# Substitutions in a minibinder against a Verrucomicrobiales effector binding domain protein

The target was a bacterial transcription activator effector binding domain-containing protein from Verrucomicrobiales.

Target sequence: MNATLIQQPALRLITARSKQFPEGNREAFTSIESHLKTLKGRRFYGLVYEKDGALDYHAGLLPDSEIEERRFAALGFTITEIAAGPCARLKMLDWTSKTDQIGPSFGAMIRQYGIDPSRPQMEYYRSLTELHLLLPVPASSETKPC

Starting binder sequence: DDFDLVYIFFYFGDDQFSVFARYFDEDDDDPANGFDARLDADGNILSFETNSSNRAAVIDLIRRLYRGYRK

Co-folded model of the target and the binder:
């Protein structure tokens, strides 16, 4: 397992909650997509919050402008702000043959780094060969006095 | 044999494997924007839709995802 620590910047996302994991995930993504004129350059995320043995899944779209953000809010979508903070990131290469490793990889990252439950776990399926698993981890208690 | 994804979703339930993907290929005059497939528990395709010009490559991907999920 070769996860690395990164500093994830703050994100504002247009989100739709899956009504029932995992079957409801399709509608969560397609409800957002139905209001887009093009998929060119658009970035979607899977967002997972941990709840006692159940997954709370959201589809997220990175908006391309504040105007788009407000348009989706007017349509009834949630605008979710994810705070900046440290994450463990695993780049899973050639992932399409390794999908049974996704869950165990999050488990191993949690055991090594812990988890910050105030931020979602994120899945970014960049391409057929590259998947990013992002685990929010506790912020250091150390402050930078300089 | 690699292309940028917009999103992908897959799961196994009710003895069926489901996969749904969107992607964008700027080099295609008839841009492939996704596929939607269901397979039975043995990996046979029950339904399949795509607007990709390379249906064989999409089918190979779907079968690879199934095999990776059903190890």
């Amino acid at each position: 397992m070769n996860a690395t620590l990164i500093q994830q910047p703050a994100l504002r996302l247009i989100t739709a909650r899956s009504k029932q994991f995992p079957e409801g995930n399709r509608e969560a993504f397609t409800s957002i997509e139905s209001h887009l004129k093009t998929l060119k350059g658009r970035r979607f995320y899977g967002l997972v919050y941990e709840k006692d043995g159940a997954l709370d899944y959201h589809a997220g779209l990175l908006p391309d402008s504040e105007i788009e953000e407000r348009r989706f809010a007017a349509l009834g979508f949630t605008i979710t702000e994810i705070a900046a903070g440290p994450c463990a990131r695993l780049k899973m290469l050639d992932w399409t043959s390794k999908t049974d490793q996704i869950g165990p990889s999050f488990g191993a990252m949690i055991r090594q780094y812990g988890i910050d439950p105030s931020r979602p776990q994120m899945e970014y399926y960049r391409s057929l060969t590259e998947l990013h698993l992002l685990l929010p981890v506790p912020a250091s208690s150390e402050t930078k006095p300089c | 044999d690699d292309f940028d994804l917009v999103y992908i979703f897959f799961y196994f339930g009710d003895d069926q494997f489901s996969v749904f993907a969107r992607y964008f290929d700027e080099d295609d005059d008839d841009p492939a924007n996704g596929f939607d497939a269901r397979l039975d528990a043995d990996g046979n395709i029950l339904s399949f839709e795509t607007n990709s010009s390379n249906r064989a490559a999409v089918i190979d991907l779907i079968r690879r995802l199934y095999r990776g999920y059903r190890k």

All structures and outcomes here were predicted by computation, and none was tested experimentally.

## The binder's helix and first strand

The first variant changed binder Arg38 to Thr and Gly68 to Ala. Arg38, on the third strand, had no stable contact with the target, while Gly68, in the helix, only grazed target Ser97, Thr99 and Asp100. The pair ranked higher than the starting design and became the parent sequence, the basis for further substitutions. Thr38 likewise made no lasting contact, but Ala68 rested against target Ser97. Elsewhere, binder Phe9 gained contact with target Phe29, and binder Phe20 lost contact with target Arg26. Alanine may have steadied the helix and filled a small gap, although neither substitution was tested alone.

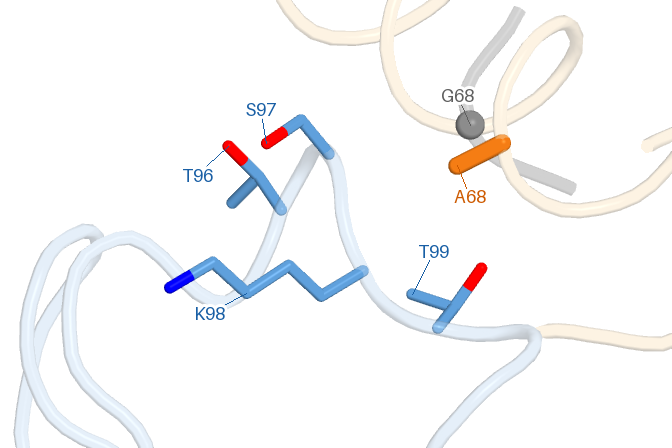
Binder Gly68 to Ala beside target Thr96, Ser97, Lys98 and Thr99, with the old residue in gray, the new side chain in orange and the target's residues in blue. Here and below, any dashes link polar atoms that lie close in one sampled model; the text counts only contacts that most of the models share.

Binder Arg64 to Lys altered a helix residue that hydrogen-bonded to target Thr96 and lay against target Ser97. The calculation disfavored it, and Arg64 stayed. Lysine touched both target residues but made no hydrogen bond. Since the charge was unchanged, the reach and multiple hydrogen-bond donors of arginine's guanidinium group probably made the difference.

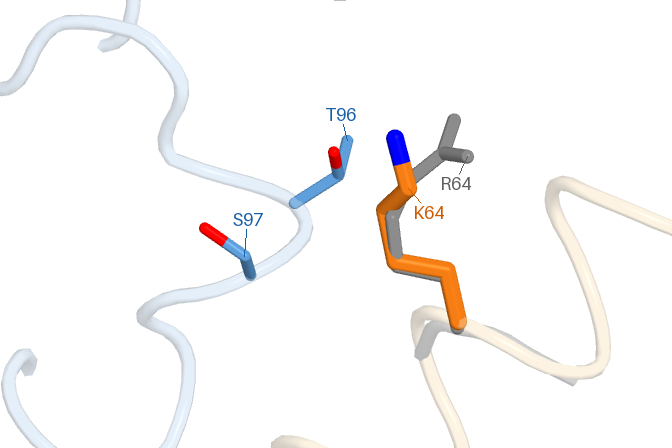
Binder Arg64 to Lys, with target Thr96 and Ser97.

On the first strand, binder Tyr7 to Leu replaced a ring that sat against target Phe29, Glu33 and Phe44 and formed a hydrogen bond with that glutamate. This variant ranked far lower and was dropped. It could not be placed on the target with confidence, so its contacts were unknown. Tyrosine seemed to suit this mixed patch by offering an aromatic ring to the phenylalanines and a hydroxyl to the carboxylate, neither of which leucine could supply.

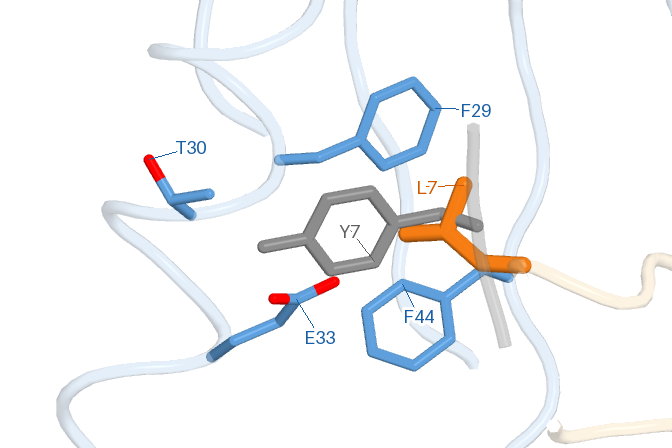
Binder Tyr7 to Leu among target Phe29, Thr30, Glu33 and Phe44.

Binder Leu61 to Ile reshaped a helix side chain that touched target Thr96 and Leu128. The ranking was essentially unchanged, and the parent sequence kept Leu61. Isoleucine still reached target Leu128 but no longer met Thr96, suggesting that this particular contact with the threonine contributed little.

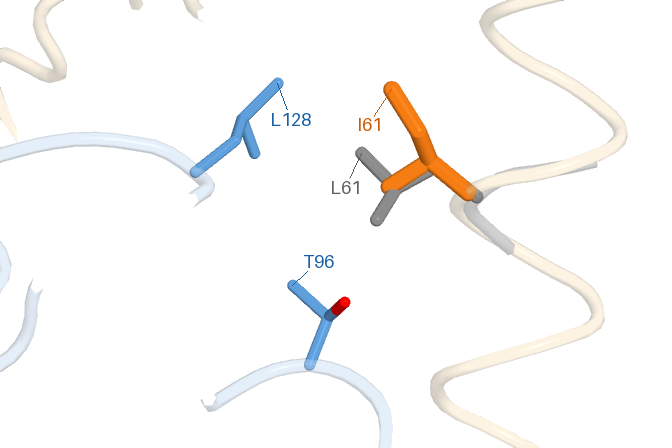
Binder Leu61 to Ile, with target Thr96 and Leu128.

## The binder's sheet and N-terminal loop

In the second strand, binder Phe24 to Leu exchanged a ring lying against target Leu39 and Lys40 for a smaller aliphatic group. The variant was predicted to bind more weakly and was not kept. Leucine touched the same target residues. Farther away, binder Phe20 regained contact with target Arg26, while binder Phe3 lost its backbone hydrogen bond with target Leu128. The broader ring may have covered the target's leucine and the hydrocarbon part of its lysine better, and the lost bond may also have counted.

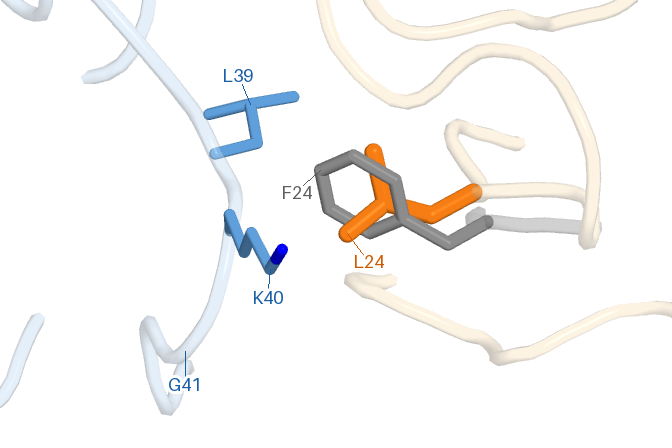
Binder Phe24 to Leu next to target Leu39, Lys40 and Gly41.

The next variant combined binder Phe9 to Ala with Phe20 to His. Phe9, on the first strand, contacted Asn25, Arg26 and Phe29 in a target helix, and Phe20, on the second, contacted target Thr30. The calculation strongly disfavored the combination, leaving the parent sequence as it was. Ala9 still touched target Asn25 and Arg26 but not Phe29, and His20 touched target Arg26 and Thr30. A lone methyl group at position 9 may have left too little nonpolar surface against the helix, but this variant could not separate the two substitutions.

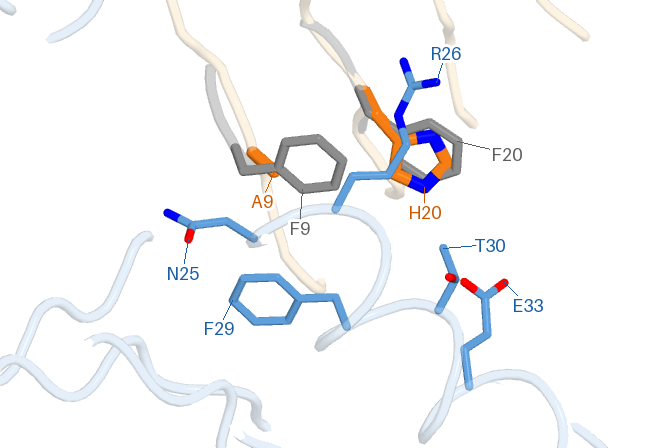
Binder Phe9 to Ala and Phe20 to His, with target Asn25, Arg26, Phe29, Thr30 and Glu33.

Binder Phe3 to Trp was then paired with Phe20 to His. Phe3, in the N-terminal loop, leaned on target Leu128 and shared a backbone hydrogen bond with it, while Phe20 touched target Thr30. This pair was favored by the calculation, and both substitutions entered the parent sequence. Trp3 preserved both interactions with target Leu128, His20 contacted target Arg26 in place of Thr30, and binder Arg64 added packing against target Thr96. The larger indole may have covered the leucine more fully, though the gain could not be assigned to either substitution. The presence of His20 in an improved design did point to Ala9 as the likelier cause of the preceding drop.

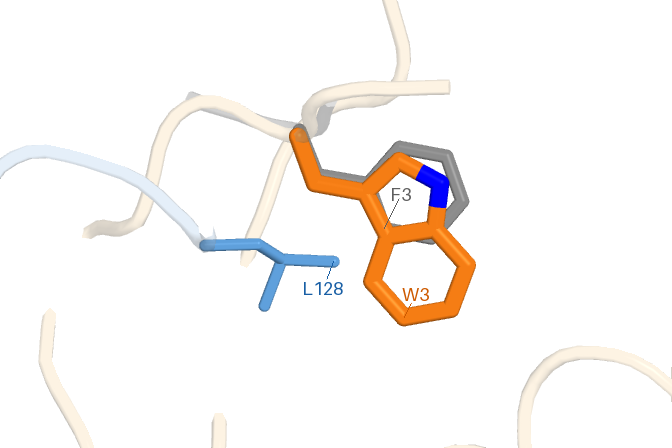
Binder Phe3 to Trp beside target Leu128.

Another variant changed binder Phe9 to Leu and Asp36 to Pro. In the current parent sequence, Phe9 touched target Pro22, Asn25 and Arg26, and Asp36, on the third strand, formed a salt bridge with that arginine. The variant ranked much lower and was discarded. No reliable binding arrangement emerged. Proline removed the negative charge, and its ring and missing backbone NH generally fit poorly within a strand, so it was a plausible cause. A contribution from Leu9 could not be excluded.

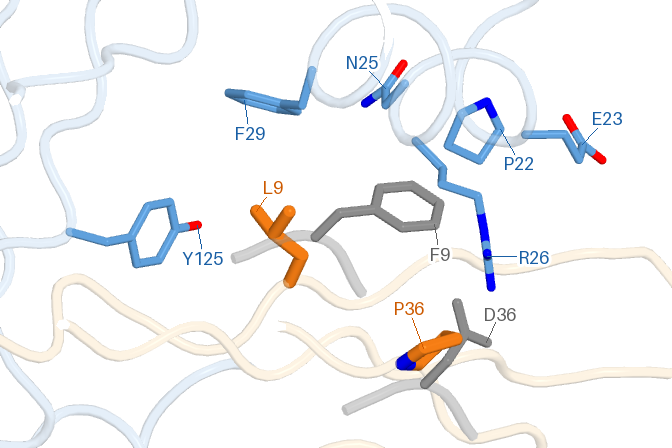
Binder Phe9 to Leu and Asp36 to Pro, overlaid on the parent sequence's pose, with target Pro22, Asn25, Arg26 and Phe29.

Binder Arg22 to Lys, on the second strand, involved a residue that lay against target Glu33 and Leu39 and made a salt bridge with the glutamate. Predicted binding was weaker, so Arg22 was retained. Lysine kept these contacts, including the salt bridge. Elsewhere, binder His20 gained contact with target Thr30 and binder Asp29 hydrogen-bonded to target Thr38, but binder Asp2 lost its hydrogen bonds to target Ser127 and the backbone of Leu128 and Thr129. The local contacts did not explain the result, though a small shift of the binder might have loosened its N-terminal loop.

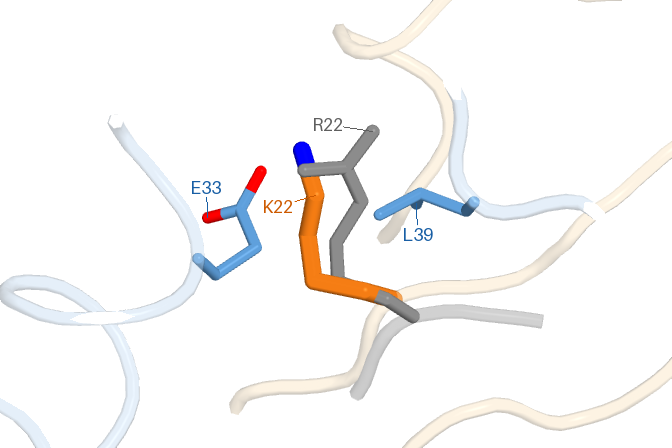
Binder Arg22 to Lys, with target Glu33 and Leu39.

## The first strand and its neighbors

Binder Leu5 to Glu came together with Ala68 to Thr. Leu5, on the first strand, nestled against target Tyr125, Ser127 and Leu128, and its backbone hydrogen-bonded to that of target Arg126. Ala68, in the helix, touched target Ser97. The pair was heavily disfavored and was not carried forward. The calculation left the binder's position uncertain. A charge in the leucine's packed site could have disrupted the pairing of binder and target strands, and a β-branched threonine could have strained the helix.

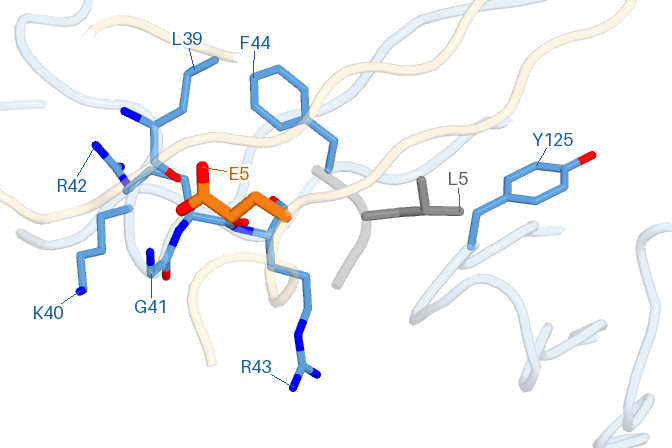
Binder Leu5 to Glu, overlaid on the parent sequence's pose, with target residues including Leu39, Arg42, Phe44 and Tyr125.

Binder Phe9 to Val was made alone, replacing the ring that touched target Pro22, Asn25 and Arg26. The variant was predicted to bind more tightly and became the parent sequence. Val9 contacted target Asn25, Arg26 and Phe29, and binder His20 now reached target Thr30 as well as Arg26. Valine generally favors strands, and its compact branched shape may have let the sheet settle against the target helix. That reading fitted the earlier variants, in which alanine offered less bulk and leucine lacked β-branching, although each of those carried a second substitution.

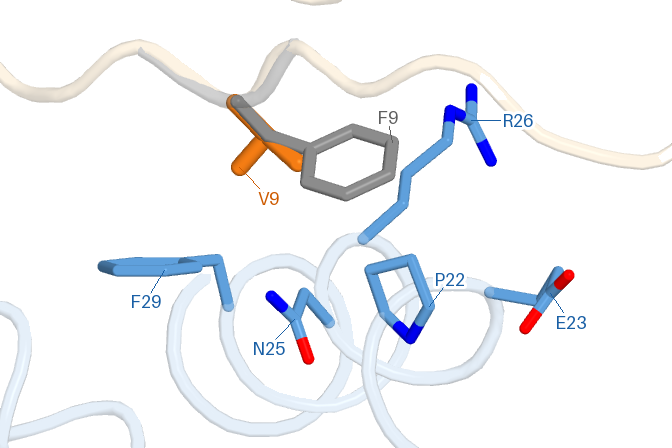
Binder Phe9 to Val, with target Pro22, Glu23, Asn25, Arg26 and Phe29.

The next pair was binder Asp2 to Arg and Leu5 to Gln. Asp2, in the N-terminal loop, hydrogen-bonded to target Ser127 and Thr129 and to the backbone of Leu128 and Thr129. Leu5 lay against target Tyr125, Ser127 and Leu128 and paired with the backbone of Arg126. This variant fell far below the parent sequence in the ranking and was set aside. It yielded no trustworthy model of the complex. Arginine's side chain could not accept hydrogen bonds as aspartate's did, and glutamine put a polar amide in the leucine's place, so either might have been responsible.

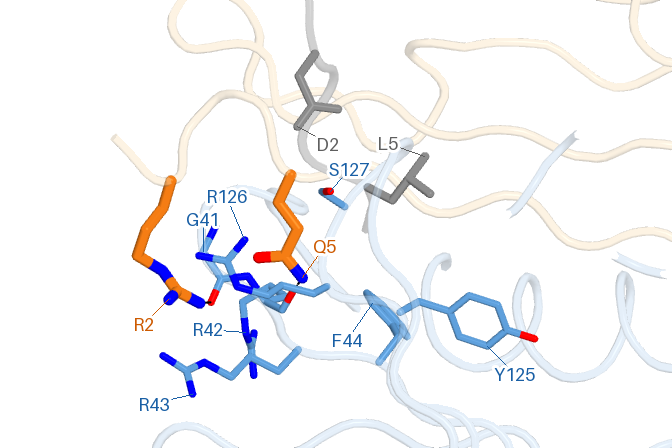
Binder Leu5 to Gln and Asp2 to Arg, with target residues including Phe44, Tyr125, Arg126 and Ser127.

Binder Tyr7 to Lys was combined with His20 to Trp. Tyr7 contacted target Phe29 and Phe44 and hydrogen-bonded to Glu33, while His20 rested on target Arg26 and Thr30. The calculation disfavored this variant by a wide margin, and neither substitution was kept. Its placement was too uncertain for contacts to be read. Lysine could in principle pair with the target's glutamate, but like leucine before it, it lacked a ring for the neighboring phenylalanines. The bulky tryptophan may also have crowded the target helix.

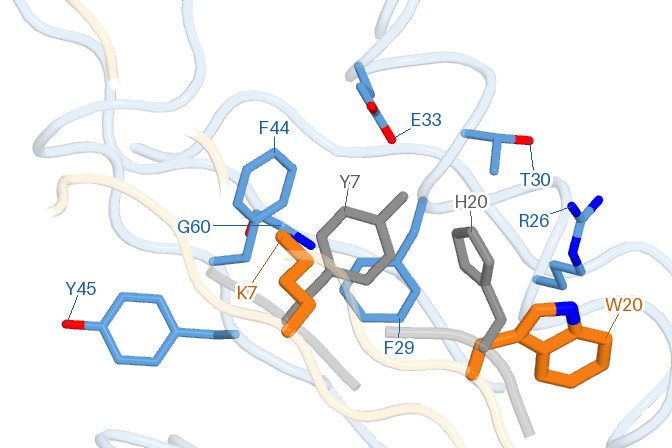
Binder Tyr7 to Lys and His20 to Trp, overlaid on the parent sequence's pose, with target Arg26, Phe29, Thr30, Glu33 and Phe44.

Binder Asp2 to Glu and Leu5 to Ile changed the residue that hydrogen-bonded to target Ser127, Leu128 and Thr129 and the one that lay along target Tyr125 through Leu128. The variant ranked about level with the parent sequence, which was kept. Glu2 retained the aspartate's interactions except the bond to the backbone of target Thr129. Ile5 reproduced the leucine's contacts, including the backbone bond to target Arg126. These positions appeared to tolerate a change of shape when one stayed acidic and the other hydrophobic.

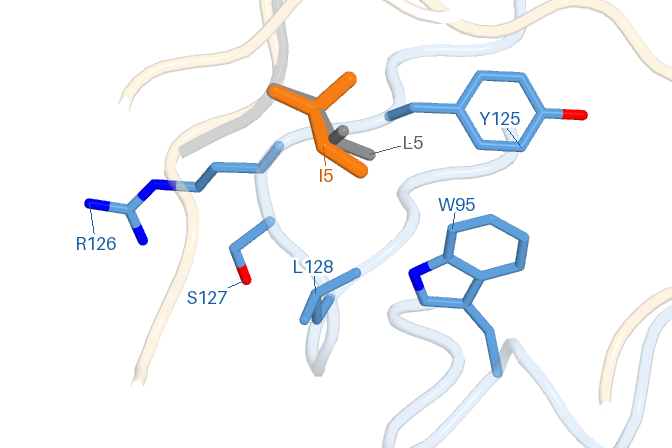
Binder Leu5 to Ile, with target Trp95, Tyr125, Arg126, Ser127 and Leu128.

Farther along the first strand, binder Tyr11 to Arg replaced a ring resting on target Pro22 and Glu23. It ranked lower, and Tyr11 remained. Arginine touched the same residues without forming a salt bridge to the glutamate. Binder Asp14 no longer sat near the like charge of target Glu23, and binder Lys71 lost its packing against target Asp100. Tyrosine's flat ring was probably a better partner for the proline than a flexible charged chain.

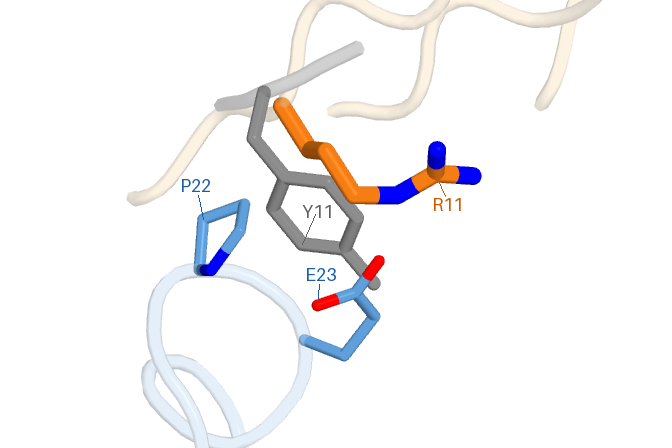
Binder Tyr11 to Arg beside target Pro22 and Glu23.

Binder Leu5 to Glu was also tried by itself, at the site bordered by target Tyr125, Ser127 and Leu128 and bonded to the backbone of Arg126. The variant was predicted to bind far more weakly and was rejected. The calculation found no dependable way to seat it on the target. Here the substitution alone was enough for a large drop, probably because burying a carboxylate where the strands met was costly. It could therefore also have accounted for the earlier result with Ala68 to Thr.

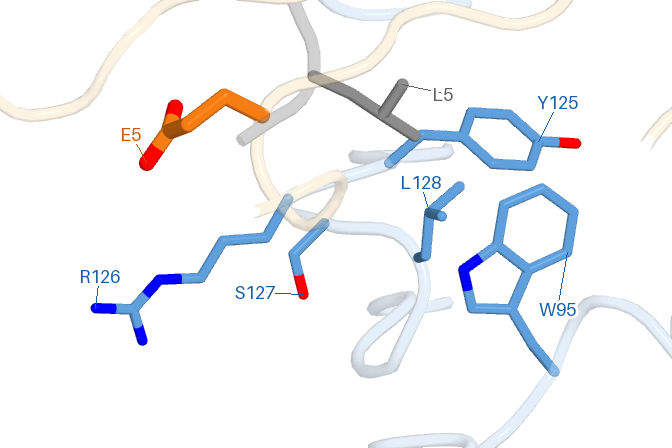
Binder Leu5 to Glu, overlaid on the parent sequence's pose, with target Trp95, Tyr125, Arg126, Ser127 and Leu128.

## Contacts near target Glu23 and Asp100

Binder Gly13 to Gln was paired with Lys71 to Leu. Gly13, at the end of the first strand, only brushed target Glu23, whereas the C-terminal Lys71 lay against target Asp100 and formed a salt bridge with it. The calculation showed no clear preference, so the parent sequence stood. Gln13 touched target Pro22, Leu71 scarcely reached target Asp100, and binder Asp14 was no longer close to target Glu23. Either the terminal salt bridge was worth little, or the changes around position 13 offset its loss.

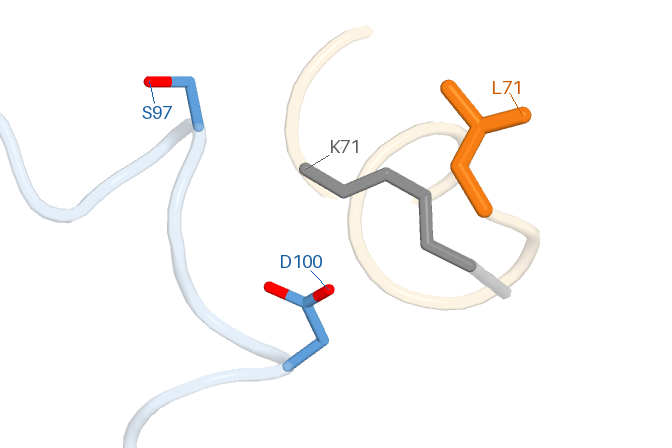
Binder Lys71 to Leu, with target Ser97 and Asp100.

Binder Lys71 to Arg put a different basic group at the same salt bridge with target Asp100. Predicted binding was about the same, and Lys71 was retained. Arginine kept the packing and the salt bridge and added a hydrogen bond to the backbone of target Ser97, while binder Asp28 lost its backbone hydrogen bond to target Lys40. The gain and loss may have cancelled, or an extra bond at a mobile chain end may have added little.

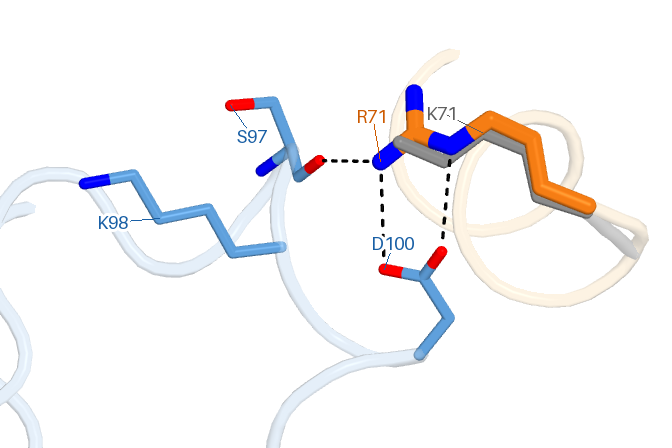
Binder Lys71 to Arg, with target Ser97, Lys98 and Asp100.

## The whole interface

The best design was the parent sequence established by Phe9 to Val, which also carried Phe3 to Trp, Phe20 to His, Arg38 to Thr and Gly68 to Ala. It ranked far higher than the starting design, and its interface was predicted with confidence.

Final binder sequence: DDWDLVYIVFYFGDDQFSVHARYFDEDDDDPANGFDATLDADGNILSFETNSSNRAAVIDLIRRLYRAYRK

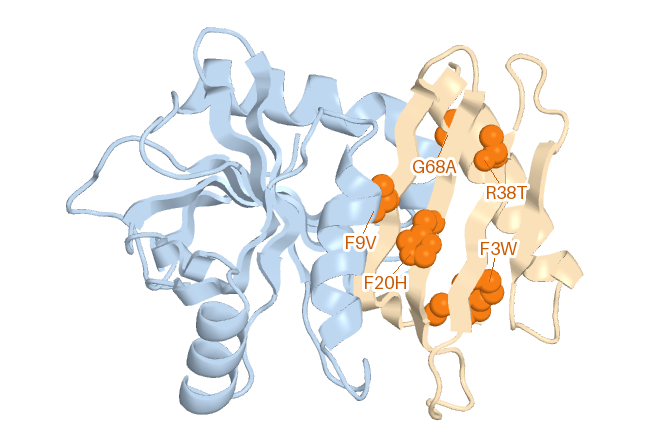
The final complex, with the target in pale blue, the binder in pale orange and the side chains that differ from the start as orange spheres.

The predictions favored an interface built around the binder's first strand. Position 5 called for a hydrophobic side chain, leucine or isoleucine, where its backbone paired with target Arg126. Position 7 favored tyrosine, which met target Phe29 and Phe44 while hydrogen-bonding to Glu33. At position 9, compact valine was preferred to phenylalanine against the target helix. Binder Val6 touched target Leu39 and Phe44, and binder Ile8, Phe10 and Leu65 lay against target Trp95, but these positions were never varied.

Around that strand, the calculation preferred aromatic rings at binder positions 11 and 24, and arginine over lysine at 22 and 64. It accepted either acidic residue at position 2, facing target Ser127 through Thr129. Binder Trp3, His20, Thr38 and Ala68 were favored only as members of pairs, while positions 13, 61 and 71 tolerated the substitutions tried.

The clearest things to avoid, by these predictions, were a negative charge at binder position 5 and loss of the tyrosine at 7. Variants with arginine at 2 and glutamine at 5, with alanine at 9, or with leucine at 9 and proline at 36 also ranked far lower, although those substitutions were never tested singly.